# Shaping a minibinder for an ArsR-type helix-turn-helix protein

The target is an HTH ArsR-type domain-containing protein from an unclassified Elusimicrobiota bacterium, and the sequence used here may be just one domain of it. The binding site spans helices, strands and loops, and mixes hydrophobic side chains with positively charged ones. A 68-residue minibinder faces it mainly with helices 1 and 3.

Target sequence: MQYERIFKALSDKTRLRILYVLLKAGKALCICEIMDALQLAHYNISRHMKDLKVTGLVNEKRVGKFIFYALDDSGNRFIKDIIKAVDSIPGNDFRDDMGRLKKRLSLREDNKCVIGILKNGISK

Starting binder: NESLEEEFARLFNQLFAYIQIEAEASIFERTFRRLKEVGEELGDEDARELMEEIFELAKDVLGVEDLQ

Structure prediction before any mutation:
């Protein structure tokens, strides 16, 4: 059961982009940071994140008004091998996502997400 | 013209913005009422779950009360 869910989750470009940025960041990201990196609205990210959470590939944690996501590689060998496969993808297709992520992460204070939605109500 | 799913997405994004700026609970509640109508018309389980999740976040952040 869960194995086909994992492959199904990986067969979507947006979910793959989410996994890639979480993996390369090497830390939990708040949803606004993922929104900025991928240039997608909250609804789009939330919908795909539901699919990723049921696979066990990501964990969610709420801290006040911030929602954080991280890869969960504590699972069995299969999960670890899937994460290694994602890690092996050449970065060319995700270069813009990673560039925007780096810029957004530079806004953190004390390594914490301090910016949700910008004052105009939309992340850049 | 906006489809039901497009309206749901727009309202959902608006509600998230209200939470982030810590808007007045009444403003959130009015928009959530419309989201709930649209979500019930859509009738899918994903819409229902998303409505529950954003409302629970608003309870923690804005102090909104359960809607009847």
């Amino acid at each position: 059961m869960q194995y086909e869910r994992i492959f199904k989750a990986l067969s979507d470009k947006t979910r793959l982009r989410i996994l890639y940025v979480l993996l390369k960041a090497g830390k939990a990201l708040c949803i606004c940071e993922i929104m900025d990196a991928l240039q997608l609205a909250h609804y789009n990210i939330s919908r795909h994140m539901k699919d990723l959470k049921v696979t066990g590939l990501v964990n969610e944690k709420r801290v006040g008004k911030f929602i954080f996501y991280a890869l969960d590689d504590s699972g069995n060998r299969f999960i670890k091998d899937i994460i290694k496969a994602v890690d092996s993808i050449p970065g060319n297709d995700f270069r813009d996502d990673m560039g925007r992520l780096k810029k957004r992460l530079s806004l953190r204070e004390d390594n914490k997400c301090v910016i949700g939605i910008l004052k105009n109500g939309i992340s850049k | 013209n906006e489809s039901l799913e497009e309206e749901f997405a727009r309202l959902f994004n608006q509600l998230f913005a209200y939470i982030q700026i810590e808007a007045e609970a009444s403003i959130f509640e009015r928009t959530f009422r419309r989201l709930k109508e649209v979500g019930e018309e859509l009738g899918d389980e994903d819409a229902r779950e998303l409505m529950e999740e954003i409302f629970e976040l608003a309870k923690d952040v804005l102090g909104v009360e359960d809607l009847q």

All structures and binding effects described here are computed, and none has been measured. Each variant is built on the current lead and compared with it, beginning with the starting binder. Replacements are always in the binder.

## The face of helix 1

What happens with Gln20→Leu + Val61→Met? The binder's Gln20 hydrogen-bonds with the target's Lys65, including its backbone, and rests against Lys65 and Ile117. The binder's Val61 also leans on Lys65. Computed binding goes down, and the model cannot place the variant reliably. Leucine has no amide to continue the side-chain hydrogen bonding, a plausible cost, though the longer methionine could also be responsible.

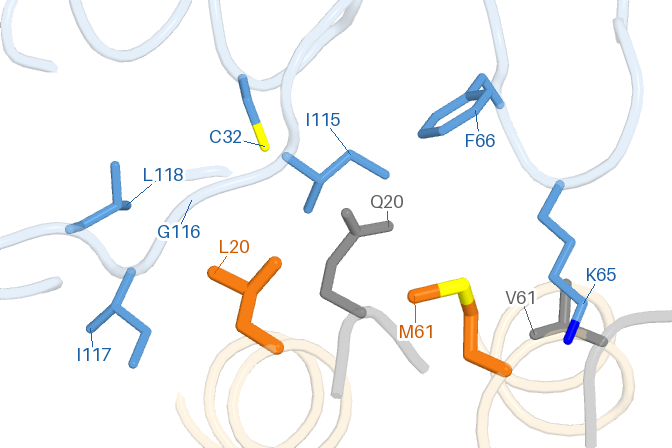
Gln20→Leu + Val61→Met near the target's Lys65, Phe66 and Ile117, with old side chains in gray, new ones in orange and target residues in blue. Only one of the repeated predictions is pictured each time, with dashes for its possible hydrogen bonds; the discussion ignores those that don't recur across predictions.

How does Phe16→Leu fare? The binder's Phe16 nestles against the target's Ile31, Cys32 and His42. The replacement is predicted to diminish binding sharply, and no dependable complex emerges. Leucine is hydrophobic too, so this patch probably needs the reach and flat face of an aromatic ring.

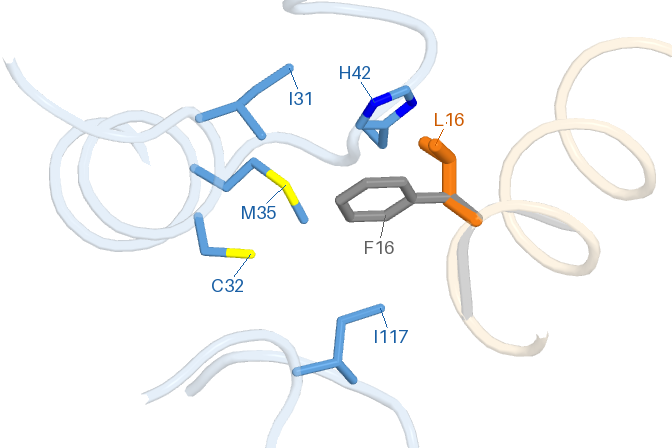
Phe16→Leu, laid onto the earlier design's pose, with the target's Ile31, Cys32, Met35 and His42.

And Phe16→Val + Ala17→Gln? This alters the same ring along with its neighbor Ala17, which only grazes the target's Ile117. The variant is expected to be a much weaker binder, and its position is uncertain. Valine would fill even less of the patch than leucine, although the glutamine's share cannot be separated out.

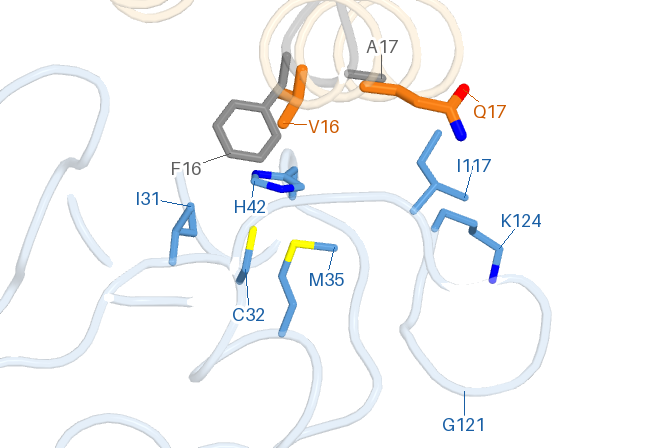
Phe16→Val + Ala17→Gln beside the target's Ile31, Cys32, His42 and Ile117.

What about Phe12→Gln + Gln20→Met? The binder's Phe12 lies against the target's His42, Tyr43 and Ser46, while Gln20 makes its hydrogen bonds to Lys65. Computed binding falls steeply, with no trustworthy arrangement to inspect. The pair gives up both an aromatic surface and a well-placed amide, and either loss might be to blame.

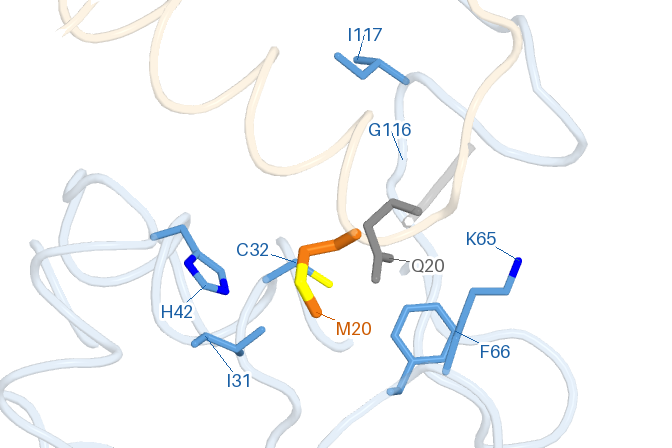
Gln20→Met with the target's Lys65, Phe66 and Ile117.

What does Asn13→Phe do? The binder's Asn13 hydrogen-bonds to the backbone of the target's His42 and Tyr43. The result is a far poorer predicted binder that the model cannot dock with confidence. Backbone groups buried at an interface generally need polar partners, and a phenyl ring would likely cover these without satisfying them.

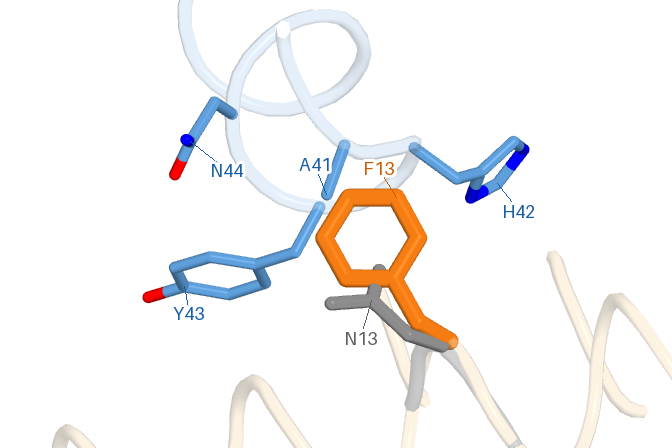
Asn13→Phe, laid onto the earlier design's pose, by the target's Ala41, His42, Tyr43 and Asn44.

## Positions 17 and 19

How does the complex respond to Ala17→Met? The alanine just brushes the target's Ile117. Computed binding is about the same, so the starting binder remains the current lead. Methionine finds no lasting contact with the target, which suggests that extra hydrophobic bulk here has little to settle against.

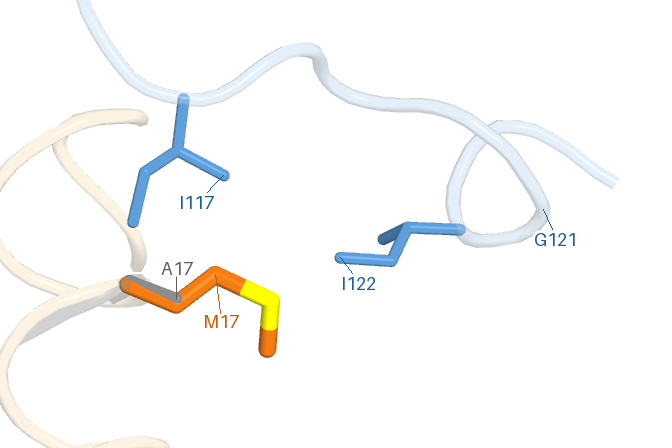
Ala17→Met near the target's Ile117, Gly121 and Ile122.

What follows from Ile19→Thr? The binder's Ile19 makes only glancing contact with the target's Lys65. Predicted binding hardly moves, and the replacement is not kept. Threonine touches Lys65 just as lightly. Elsewhere, the binder's Ala17 settles against the target's Ile122, and the binder's Asp46 leaves the target's Lys50. Position 19 seems to contribute little in this design.

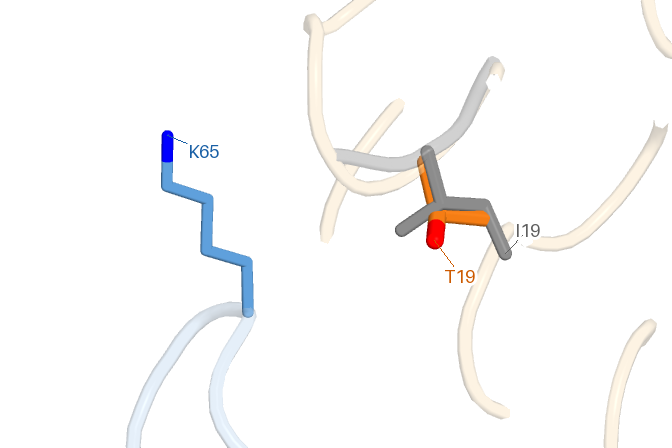
Ile19→Thr next to the target's Lys65.

## The acidic side of helix 3

What is the effect of Glu49→Arg + Glu53→Phe? The binder's Glu49 lies against the target's Lys50 and forms a salt bridge with it. The binder's Glu53 skims the target's Lys50, Lys53 and Arg62. The pair is expected to hurt binding badly, and the variant has no reliable placement. Removing two negative charges and adding a positive one probably suits this basic surface poorly, though the bulk of phenylalanine may matter too.

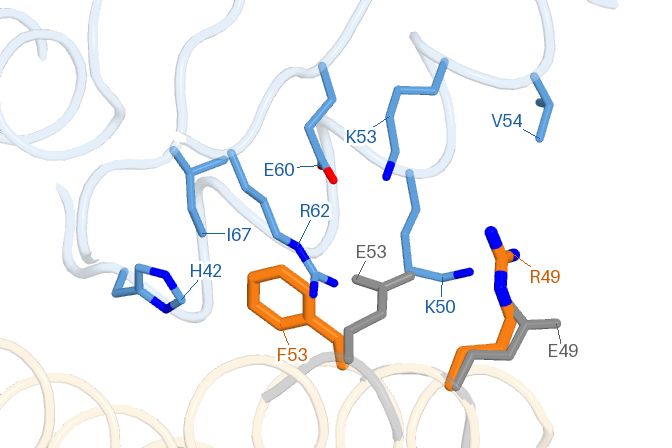
Glu49→Arg + Glu53→Phe, laid onto the earlier design's pose, facing the target's Lys50, Lys53 and Arg62.

Where does Glu53→Thr + Asp60→Glu lead? Both original residues sit at the fringe, with Glu53 near those same basic side chains and Asp60 just reaching the target's Arg62. The variant is expected to be a weaker binder, and its docking is unclear. Such light contacts do not explain the drop. Threonine's low preference for helices is one possible factor, but neither replacement is tested alone.

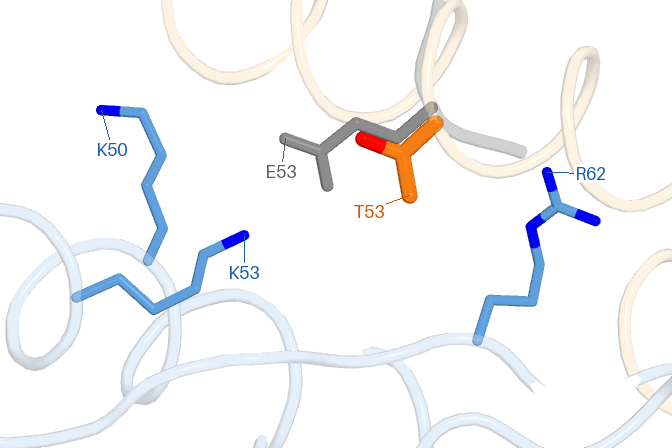
Glu53→Thr near the target's Lys50, Lys53 and Arg62.

## Opposite the target's His42 and Tyr43

What comes of Asn13→Ile? The asparagine in question bonds to the target's backbone at His42 and Tyr43. Computed binding goes down heavily, and no convincing complex forms in the model. Isoleucine is much closer to asparagine in size than phenylalanine is, so the likely problem common to both is the missing hydrogen bonding.

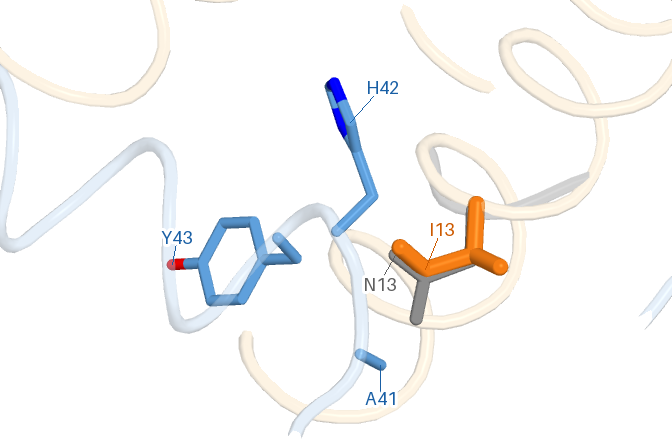
Asn13→Ile, laid onto the earlier design's pose, with the target's Ala41, His42 and Tyr43.

How about Phe12→Ile? The binder's ring covers the target's His42, Tyr43 and Ser46. This replacement is predicted to diminish binding greatly, leaving the binder's position unresolved. Isoleucine keeps the hydrophobic character, but its short, branched shape probably cannot match a flat ring against histidine and tyrosine. The earlier glutamine variant fits the same reading.

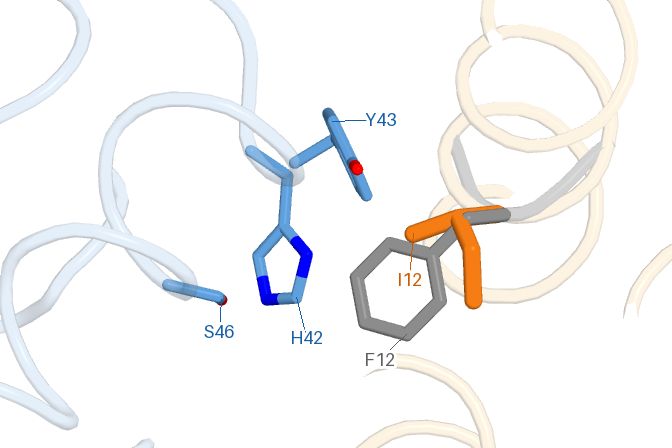
Phe12→Ile, laid onto the earlier design's pose, against the target's His42, Tyr43 and Ser46.

## Around the target's Arg47 and Lys50

What do Ala17→Gly + Glu53→Ser do together? Ala17 lightly touches the target's Ile117, and Glu53 does the same with the target's Lys50, Lys53 and Arg62. Computed binding is essentially unchanged, and the current lead stays. Neither new residue holds a steady contact. The charge on the binder's Glu53 therefore looks dispensable in this design, and its loss alone is unlikely to explain the earlier drops.

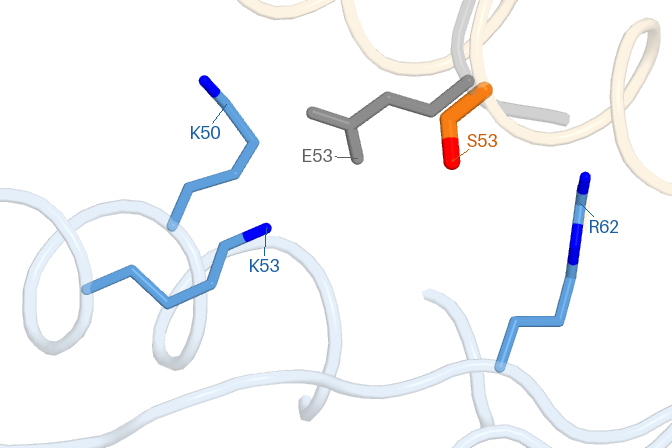
Glu53→Ser with the target's Lys50, Lys53 and Arg62.

What if the replacements are Glu5→Lys + Glu53→Lys? The binder's Glu5 hydrogen-bonds to the target's Tyr43 and pairs with its Arg47, while Glu53 borders the basic patch. This is a much poorer predicted binder, with no dependable placement. Reversing a charge goes further than removing it, since each lysine could repel the target's positive side chains. Their separate contributions are unknown.

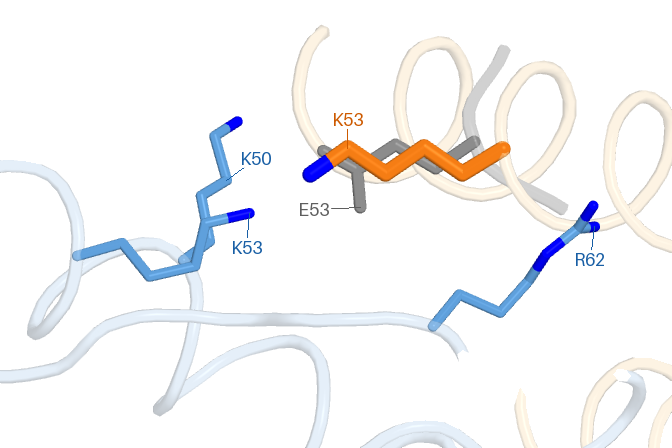
Glu53→Lys facing the target's Lys50, Lys53 and Arg62.

How does Asp46→Glu + Leu50→Phe turn out? The binder's Asp46 rests on the target's Lys50, and the binder's Leu50 sits against the target's Tyr43, Ser46 and Lys50. The pair is predicted to boost binding, and this variant becomes the current lead. Glu46 forms a salt bridge with the target's Arg47, while Phe50 keeps the leucine's contacts and reaches Arg47 as well.

The surroundings shift too. The binder's Glu53 now pairs with the target's Lys50, and its Leu57 meets the target's Arg62. Meanwhile Glu5 loses its bonds to the target's Tyr43 and Arg47, and Phe12 leaves the target's Ser46. A broader ring against the tyrosine and the long basic side chains could explain the gain, as could the new charge pairs. This variant cannot tell them apart.

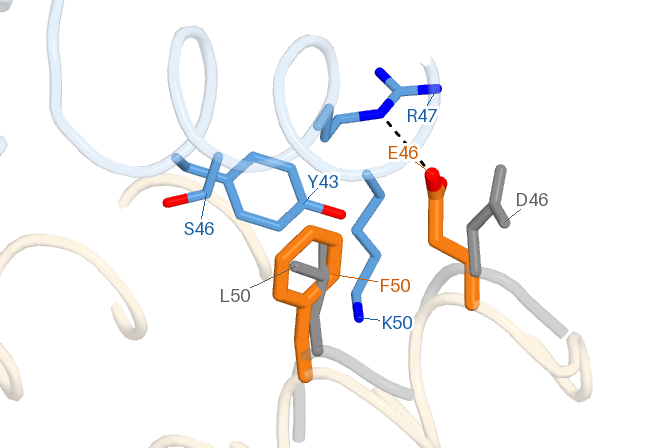
Asp46→Glu + Leu50→Phe among the target's Tyr43, Ser46, Arg47 and Lys50.

## Across the site, from the target's Ile31 to its Lys65

What does Phe16→Tyr bring? In the current lead, the ring touches the target's Ile31, Cys32, His42 and Ile117. Predicted binding stays about level, so phenylalanine is retained. Tyrosine keeps these contacts except for Ile117, and its hydroxyl gains no evident partner. Set beside leucine and valine, it supports the idea that the aromatic ring is what counts.

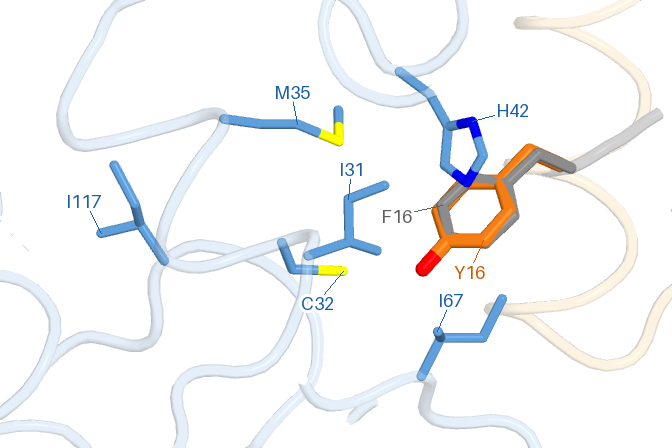
Phe16→Tyr with the target's Ile31, Cys32, Met35, His42 and Ile117.

What happens with Glu22→Asn? The binder's Glu22 sits in a loop and forms a salt bridge with the target's Lys65. The replacement is expected to hurt binding. Asparagine makes no persistent contact with the target, probably because it is both shorter and uncharged.

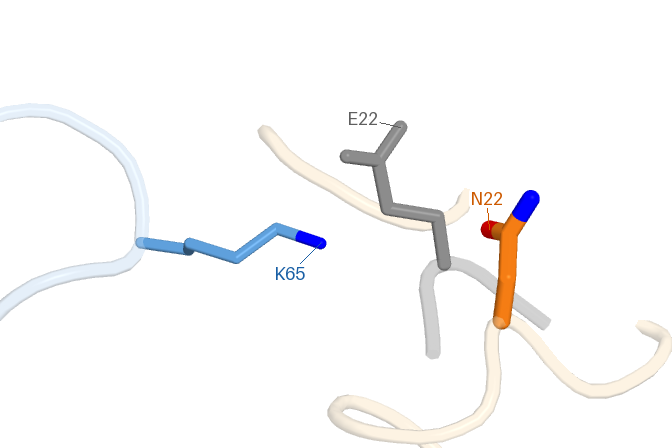
Glu22→Asn beside the target's Lys65.

And how does Leu57→His fare? The binder's Leu57, in helix 3, leans on the target's Arg62. Computed binding goes up by a wide margin, making this variant the current lead. Histidine lies against the target's Arg62, Lys65 and Ile67 and hydrogen-bonds to the backbone of its Gly64. The binder's Ile19 also closes onto Lys65, and its Val61 onto Gly64. The likely advantage is that histidine offers both a flat surface for packing and a ring nitrogen for the loop's backbone, a partner leucine cannot supply.

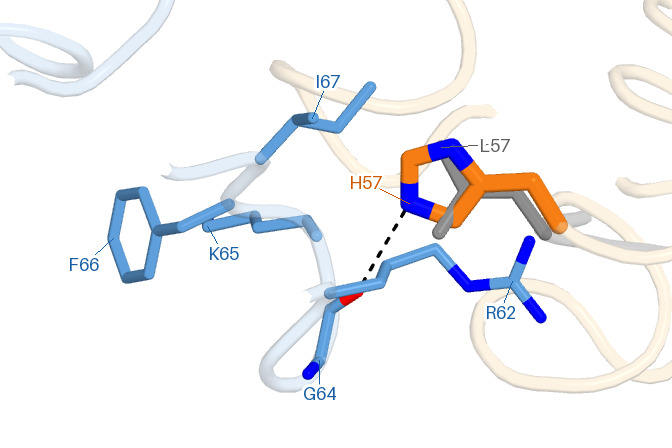
Leu57→His with the target's Arg62, Gly64, Lys65 and Ile67.

What does Glu46→Asp do in this setting? It restores the starting residue in place of a glutamate that pairs with the target's Arg47. The variant is expected to bind about as well, and Glu46 stays. The aspartate forms a salt bridge with the target's Lys50 instead, so either acid can apparently find a partner. This suggests that Phe50 supplied most of the earlier pair's predicted gain, although the comparison is made with His57 present.

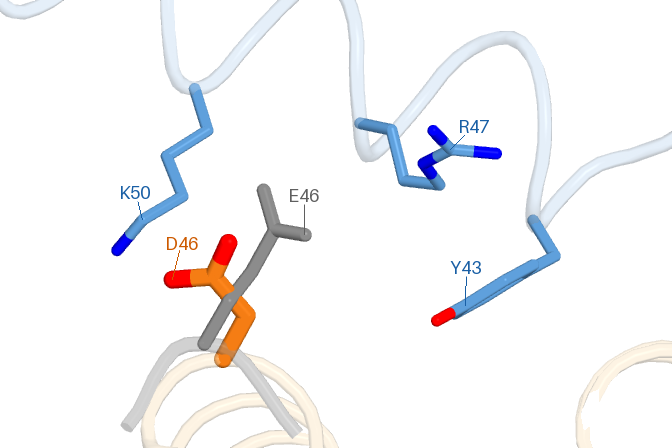
Glu46→Asp near the target's Tyr43, Arg47 and Lys50.

What is the result of Glu22→Arg? In the current lead, this glutamate both lies against the target's Lys65 and forms a salt bridge with it. The variant is a far poorer predicted binder, and the model no longer places it reliably. Arginine probably adds repulsion to the loss of the salt bridge, which fits the smaller drop with neutral asparagine.

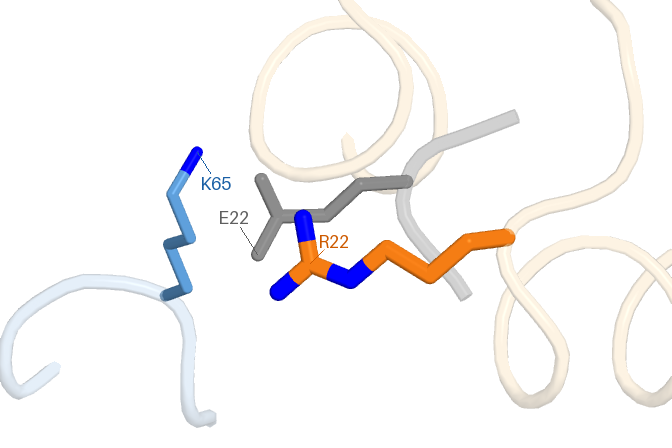
Glu22→Arg facing the target's Lys65.

## The whole interface

The best design carries Asp46→Glu + Leu50→Phe + Leu57→His. It is expected to be a much stronger binder than the starting design, and its interface is modelled with confidence.

Final binder: NESLEEEFARLFNQLFAYIQIEAEASIFERTFRRLKEVGEELGDEEAREFMEEIFEHAKDVLGVEDLQ

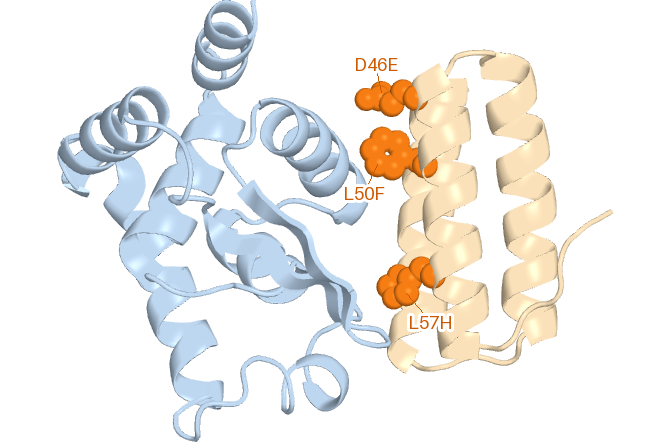
The final complex, with the target in pale blue, the binder in pale orange and the side chains that differ from the start as orange spheres.

The predictions favor an aromatic core. The binder's Phe12 covers the target's His42 and Tyr43, and its Phe16 meets the target's Ile31, Cys32, Met35 and His42, with tyrosine an acceptable alternative at 16. The binder's Phe50 spreads across the target's Tyr43, Ser46, Arg47 and Lys50.

They also favor polar side chains where the target exposes its backbone: Asn13 for the target's His42 and Tyr43, and His57 for its Gly64. Gln20 plays a similar part at the target's Lys65, though it is only ever replaced alongside another residue.

Around this core, the modelled interface matches acids to the target's positive charges. The binder's Glu22 pairs with Lys65, Glu46 with Arg47, Glu49 and Glu53 with Lys50, and Asp60 with Arg62. The evidence is clearest for Glu22, while position 46 accepts either acid. Positions 17 and 19 appear tolerant, at least in the starting design.

The predictions argue against smaller, nonaromatic side chains at binder positions 12 and 16, hydrophobic ones at 13, loss of the acid at 22, and positive charges facing the target's lysines and arginines.